Student: What surface of the target, the bacterial UPF0237 protein CLMAG_52850, does this nanobody cover? Here are the sequences, each numbered sequentially along its chain.

Target: MKSFVTVLGNDKVGIIHEVTSVLSKNNVNILDINQTLLEGYFTMVMLVDLSKMEIDFTELKDKLESKANEIEVSIKIQRADIFNSMYKI

Starting nanobody: DVQLVESGGGVVQPGGSLRLSCVASGYTGSFSVMGWYRQAPGKEREKVAHIVILNETFYADSAKGRFTISRDESKNTVYLQMNSLRPEDTAAYYCRARALRGGALYWGQGTLVTVSS

A model of the two together, with the target as the first chain:
């Protein structure tokens, strides 16, 4: 089971660490990562593997939303089944 | 010189509503985060709500279901619609904005909200 995690916000110290800590603590493996600065925005898209995760998708989504609130950025997670096909096009 | 000016505070009975506005002037760029904070007498300042780029909103537990943050980017204005007001909502309400470029943080001077019977 694969998903995309998208992060958007101010470029500031520790964003990658804060987001990847949520993923690693829940046994979510990062398969690919693309990060850039776009018009001064921090932008990052990760493809992640949920296959060994011990929590459900809704709980992971809630944890990521809580982190987004804490560090004042946008974090979205979406299942990759449809988006994976469209994203590769 | 960036200036944030709040308005819309006042006195209201419990159960009433107020809409706060905060207008930013002197800045031609974008704000990555805009938000509302409040400070009741004798208490520390606390976040009430904030809005980030893409207009995603976040609320303190005390505000959820009663308050709504929104913004009008064309006017550099952020709003707080406060419904079902309670006496414990009495506070000075401060607007806060963070510039996208440079990350500078700005505060308004505050507007007083009083909820009393």
């Amino acid at each position: 089971m694969k998903s995309f995690v998208t992060v958007l916000g101010n470029d500031k110290v520790g964003i990658i660490h804060e987001v990847t800590s949520v993923l690693s603590k829940n046994n979510v493996n990062i398969l690919d990562i693309n990060q850039t600065l776009l018009e001064g925005y921090f932008t990052m898209v990760m493809l992640v593997d949920l296959s060994k995760m011990e929590i459900d998708f809704t709980e992971l989504k809630d944890k990521l939303e809580s982190k987004a609130n804490e560090i004042e950025v946008s974090i979205k997670i979406q299942r990759a089944d449809i988006f994976n096909s469209m994203y590769k096009i | 010189d960036v200036q944030l000016v709040e308005s819309g505070g006042g006195v209201v009975q419990p159960g009433g509503s107020l809409r706060l506005s905060c207008v930013a002037s002197g800045y031609t760029g974008s704000f990555s985060v805009m938000g509302w904070y409040r400070q009741a007498p004798g208490k520390e300042r606390e976040k009430v709500a904030h809005i980030v780029i893409l207009n995603e909103t976040f609320y303190a537990d005390s505000a959820k279901g009663r308050f709504t943050i929104s913004r009008d980017e064309s006017k550099n204005t952020v709003y707080l619609q406060m419904n079902s007001l309670r006496p414990e909502d009495t506070a000075a309400y401060y607007c806060r904005a963070r510039a996208l470029r440079g990350g500078a943080l700005y505060w308004g001077q505050g507007t007083l909200v009083t909820v009393s019977s």

Tutor: It covers strand residues including L8, Y41 and S74, loop residues N10 and E72, and a helix carrying A68 and N69. All structures and binding outcomes here are computed predictions, with no assay behind them. Each step is compared with the template, the best design so far.

Student: What does I53F do in the binder's CDR2?

Tutor: It is predicted to be tolerated, with no real gain. I53 lies against the target's L8 and Y41, and the larger ring keeps both while reaching G9. The template stays.

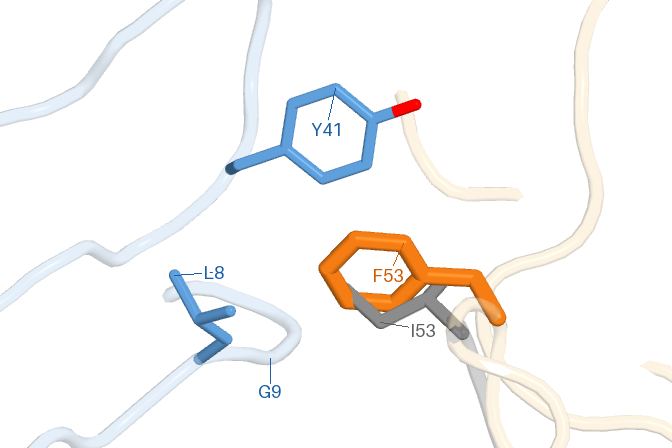
I53F beside target L8, G9 and Y41, with the old side chain gray, the new one orange and target residues blue. Each close-up shows one of several predicted models, with close polar atoms joined by dashes; the description keeps to bonds found in a majority of the models.

Student: And E56Q, in the same loop?

Tutor: Predicted affinity holds level. Glutamine keeps the hydrogen bond to target S74 and trades the salt bridge with K76 for a hydrogen bond to the I75 backbone. The exchange seems even, and E56 remains.

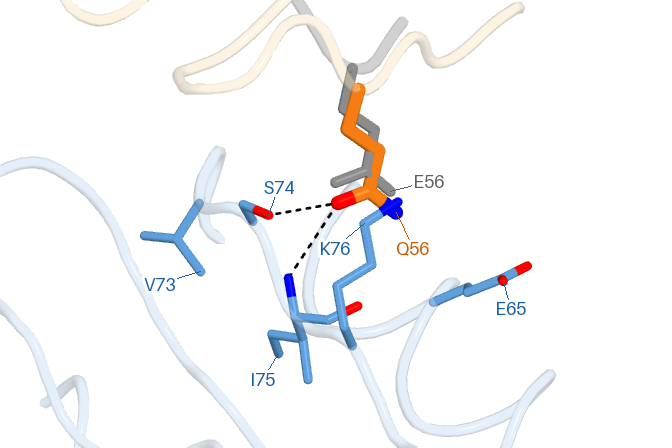
E56Q with target E65, V73, S74, I75 and K76.

Student: What about S32G in CDR1?

Tutor: That is a better predicted binder and becomes the template. Serine hydrogen-bonds to target N10; glycine does so through its backbone, and the binder's L100 now packs against N10 too. Removing the side chain may let N10 settle closer.

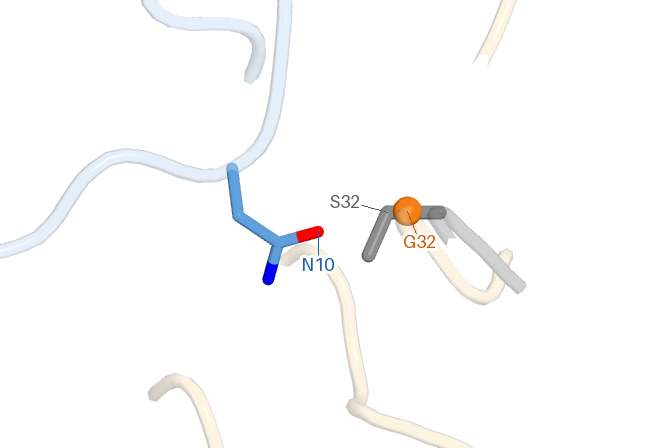
S32G beside target N10.

Student: How does L100I fare in CDR3?

Tutor: Predicted affinity rises, so it is carried forward. Both side chains rest on target N10, G40 and Y41, but the binder's S30 gains a hydrogen bond to Y41 while G32 loses its bond to N10. Isoleucine branches nearer the backbone, which may seat the loops differently.

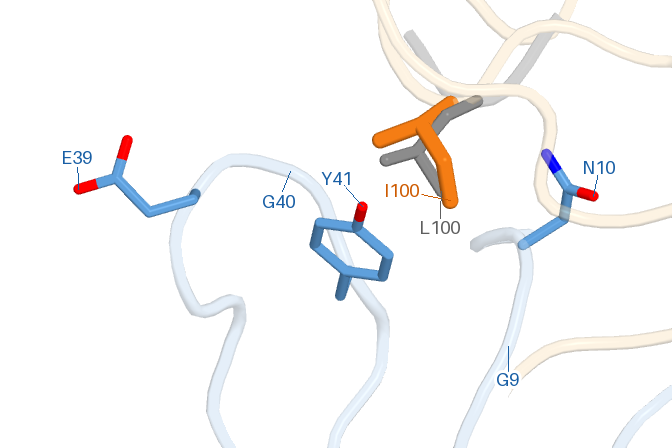
L100I among target G9, N10, E39, G40 and Y41.

Student: What does E56Q do on this template?

Tutor: It is predicted to be tolerated but no better, and is not kept. Again the bond to target S74 persists, and one to the I75 backbone replaces the K76 salt bridge.

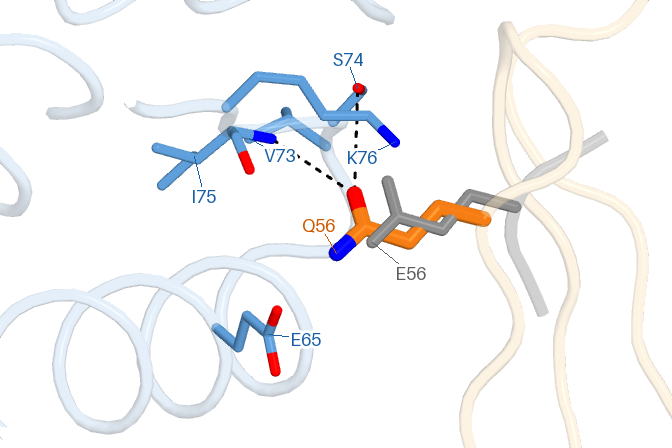
E56Q near target E65, V73, S74, I75 and K76.

Student: And L54Q in CDR2?

Tutor: Predicted affinity is about the same, leaving the template unchanged. Leucine packs against target L8, whereas the polar glutamine only grazes L8 and S74. That hydrophobic contact seems to contribute little.

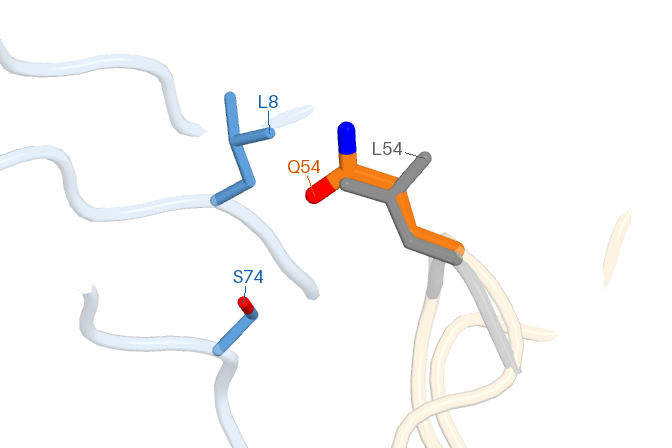
L54Q beside target L8 and S74.

Student: What if the side chain goes altogether, with L54G?

Tutor: This too is computed to be neutral, and L54 stays. Glycine gives up target L8 and makes no lasting contact, which supports the idea that this side chain is dispensable.

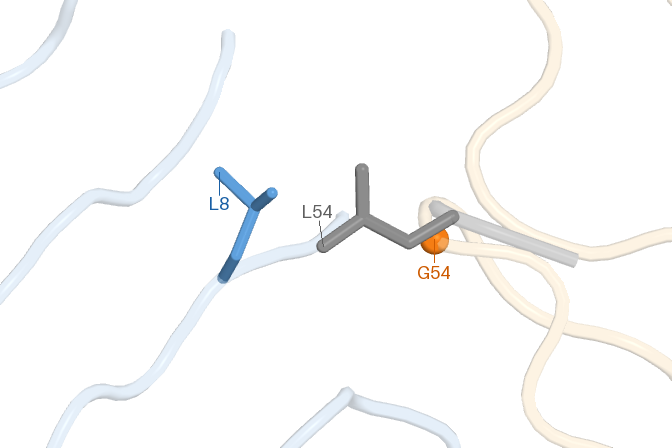
L54G beside target L8.

Student: What happens with G32S, V33A and I100L together?

Tutor: The result is a far poorer predicted binder. S32 presses on target N10, which glycine only brushes. A33 still meets E72 but lacks valine's backbone hydrogen bond to N10. L100 keeps G40 and Y41, and exchanges N10 packing for a backbone bond with D11.

Elsewhere, the binder's R98 and A99 let go of N10, and S30 of Y41. Its K47 gains hydrogen bonds to target N69, but R98 nears the like-charged target K12. The disruption around N10 is a plausible cause, though no single mutation can be blamed.

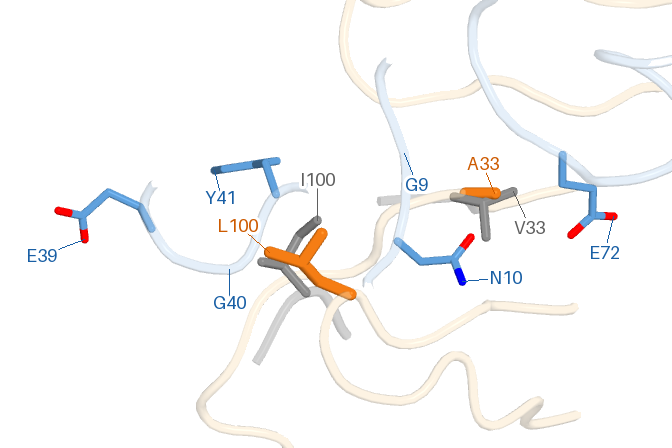
I100L and V33A with target G9, N10, E39, G40, Y41 and E72.

Student: How about I100W?

Tutor: Predicted affinity falls sharply. Tryptophan keeps target N10 and Y41, trades G40 for G9 and hydrogen-bonds to Y41. However, the binder loses the bonds from S30 to Y41 and from V33 to N10, along with V52's packing on V73. The bulky ring probably displaces its neighbors.

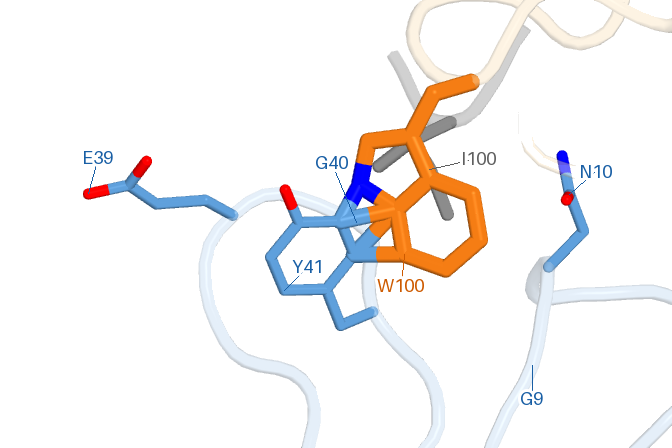
I100W among target G9, N10, E39, G40 and Y41.

Student: And L54M?

Tutor: It is predicted to be tolerated, without displacing the template. Methionine is hydrophobic like leucine yet hardly reaches target L8, and again losing that packing seems to cost nothing.

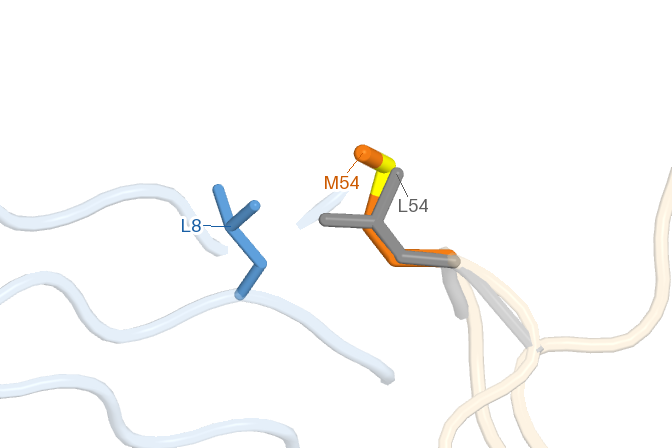
L54M beside target L8.

Student: What does R96V do in CDR3?

Tutor: It is predicted to be severely damaging. Arginine forms a salt bridge with target E72, which a short, uncharged valine cannot replace. The variant has no reliable pose, so its contacts are unknown, but the charge pair likely anchors the binder.

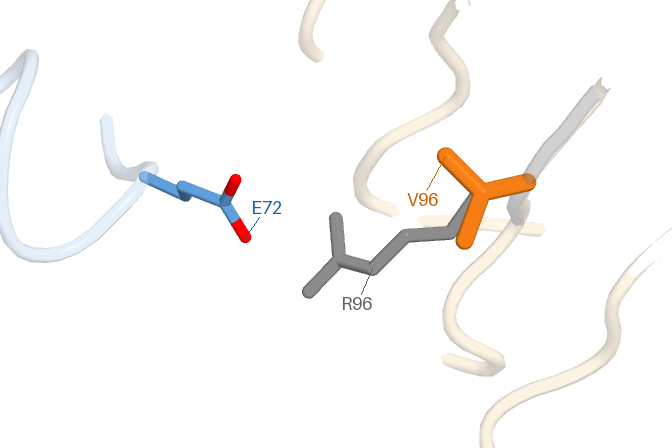
R96V near target E72, with the variant laid onto the earlier design's pose.

Student: What about combining I53V, L54G and E56Q?

Tutor: The combination is computed to be favorable and becomes the template. In this background I53 touches target G9 and Y41, while V53 touches L8 and Y41. G54 leaves L8 and just skims K76. Q56 keeps S74 and swaps the K76 salt bridge for the I75 backbone bond.

L54G and E56Q are each neutral alone, but I53V is never tried alone, so the gain belongs to the set. Perhaps a slimmer CDR2 fits the strands better.

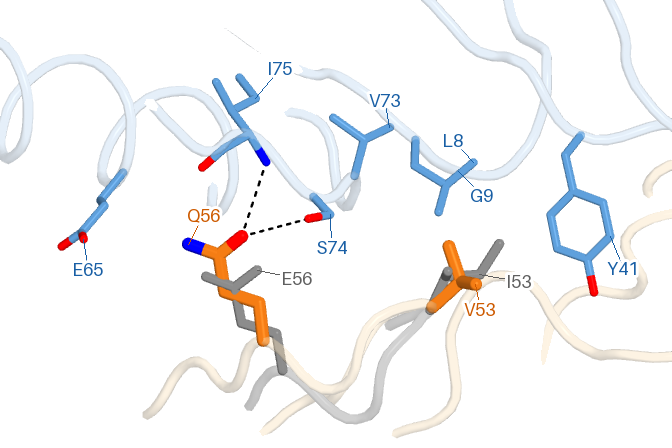
E56Q and I53V with target L8, G9, Y41, E65, V73, S74 and I75.

Student: And G32D, Q56L and R98K together?

Tutor: Predicted affinity falls steeply, and no trustworthy pose emerges. In the template, G32 and R98 adjoin target N10, while Q56 bonds to S74 and I75. Aspartate might crowd N10, lysine might cover it less well, and leucine's side chain cannot hydrogen-bond, but their effects cannot be separated.

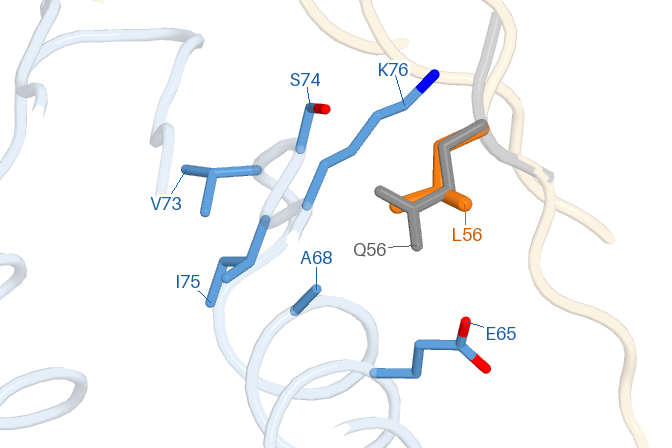
Q56L near target E65, A68, V73, S74, I75 and K76, with the variant laid onto the earlier design's pose.

Student: What comes of S30H, V33I and H50F?

Tutor: They are computed to be strongly unfavorable, and the binder adopts a different pose. On the target, position 30 moves from Y41 to F4, position 33 from N10 and E72 to T43, and position 50 from N69 and E72 to L38. The larger side chains may not fit the original site, though which matters most is unclear.

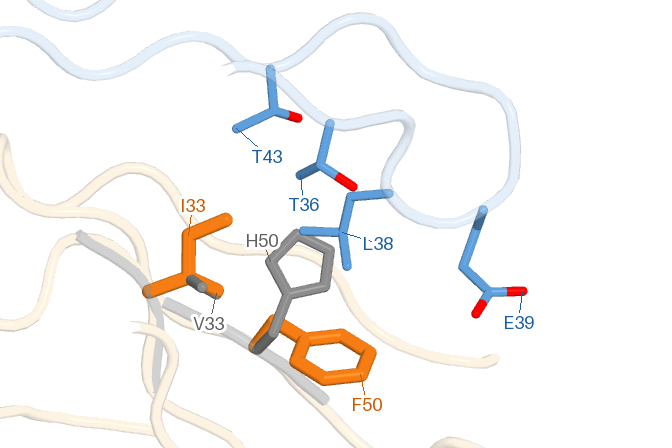
V33I and H50F with target T36, L38, E39 and T43, with the old binder laid onto the new pose.

Student: What about I100L by itself?

Tutor: That is a poorer predicted binder. Leucine still meets target N10, G40 and Y41, but the binder's S30 and V33 lose their hydrogen bonds to Y41 and N10. Added packing of binder V53 on G9 and Q56 on S74 apparently fails to compensate. This agrees with the earlier preference for isoleucine.

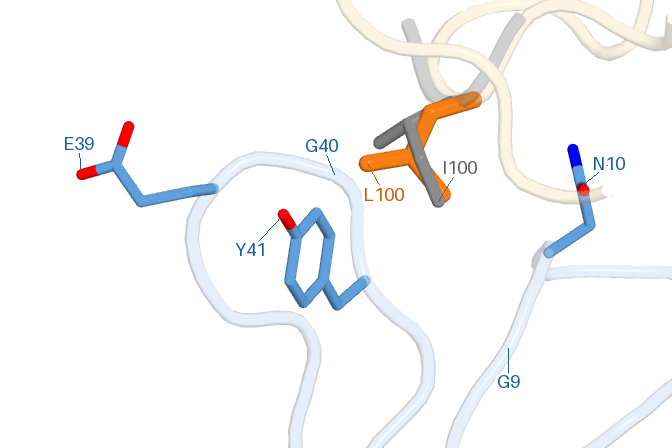
I100L among target G9, N10, E39, G40 and Y41.

Student: And I100Y?

Tutor: It is predicted to be highly damaging. Tyrosine keeps target G40 and Y41, and packs against E39 while bonding to its backbone, but it leaves N10. The binder's V33 and R98 also lose N10, although Q56 gains packing on S74. As with tryptophan, a large ring seems to disturb the fit around N10.

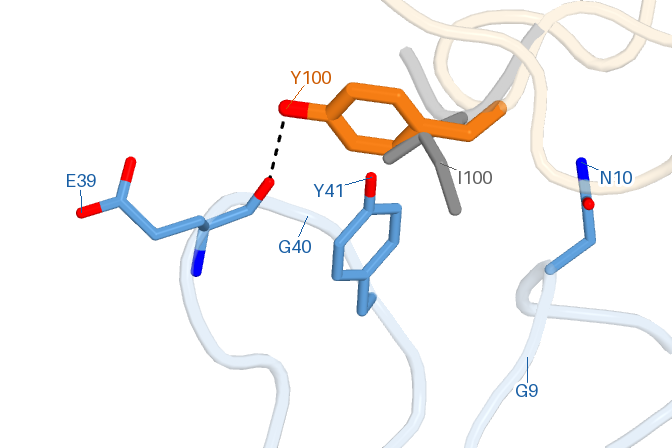
I100Y among target G9, N10, E39, G40 and Y41.

Student: How do H50R, F58Y and R98H fare?

Tutor: They give a much poorer predicted binder, with no dependable pose. In the template, H50 sits on target N69 and E72, F58 on A68 and N69, and R98 on N10. A long cation, an added hydroxyl and a shorter ring could each upset that packing, but there are no new contacts to settle it.

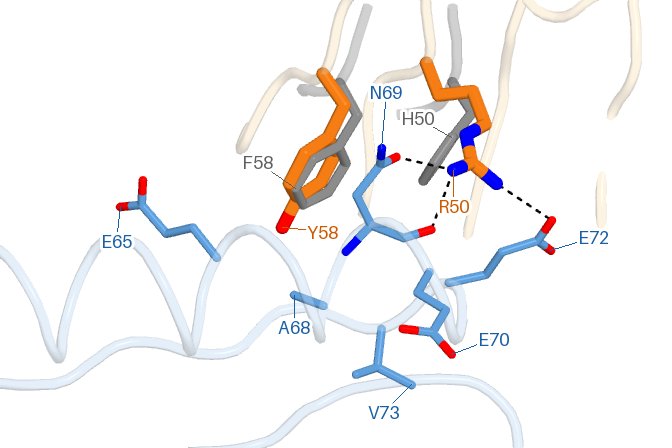
F58Y and H50R near target E65, A68, N69, E70, E72 and V73.

Student: What does G32N do?

Tutor: Predicted affinity falls a long way. Where glycine only brushes target N10, asparagine packs against G9 and N10 and hydrogen-bonds to N10, yet the binder's V33 loses its backbone bond there. As serine also suggests, a side chain here seems to get in the way.

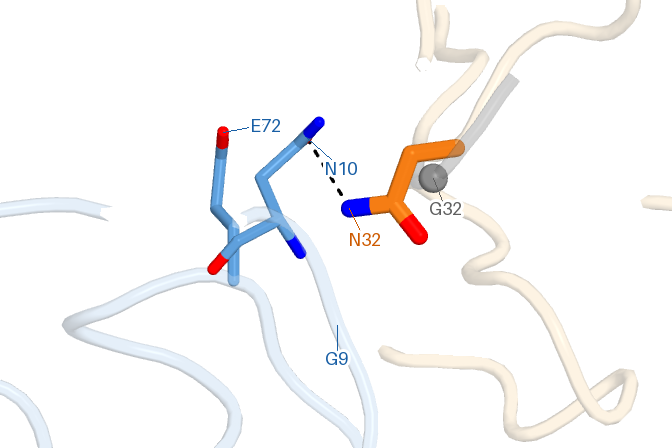
G32N with target G9, N10 and E72.

Student: Which design is best overall?

Tutor: The one carrying S32G, I53V, L54G, E56Q and L100I. It is a far better predicted binder than the start, and its interface is modelled with confidence.

Final nanobody: DVQLVESGGGVVQPGGSLRLSCVASGYTGSFGVMGWYRQAPGKEREKVAHIVVGNQTFYADSAKGRFTISRDESKNTVYLQMNSLRPEDTAAYYCRARAIRGGALYWGQGTLVTVSS

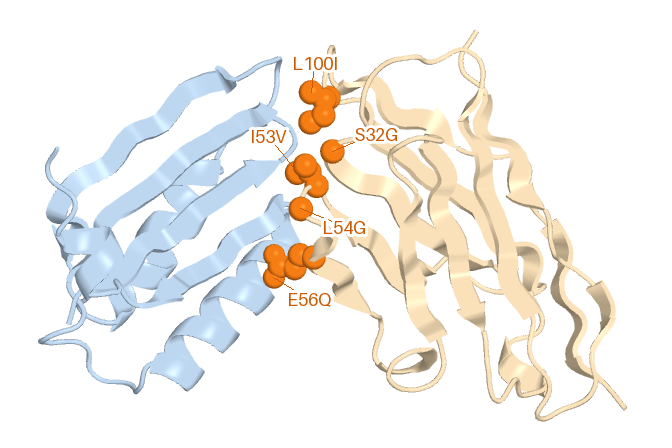
The final complex, with the target pale blue, the binder pale orange and side chains that differ from the start as orange spheres.

Student: So what does this target want from a binder?

Tutor: The predictions favor a close fit around the target's N10 and Y41. Binder V33 and A99 offer backbone hydrogen bonds to N10, R98 packs against it, and S30 bonds to Y41. That arrangement does best with glycine at binder position 32 and isoleucine at 100.

They also favor positive charge facing the target's acidic residues: R96 and framework K47 pair with E72, and R101 with E39, though only R96 is probed. Binder H50, V52 and F58 cover the target's stretch from A68 to S74. CDR2 is forgiving at 53, 54 and 56, and does best with a small hydrophobic valine, a glycine and a hydrogen-bonding glutamine together.

They disfavor losing R96, adding a side chain at 32, and placing leucine or especially a large aromatic at 100. New contacts there are not predicted to help when the surrounding hydrogen bonds to N10 or Y41 are lost.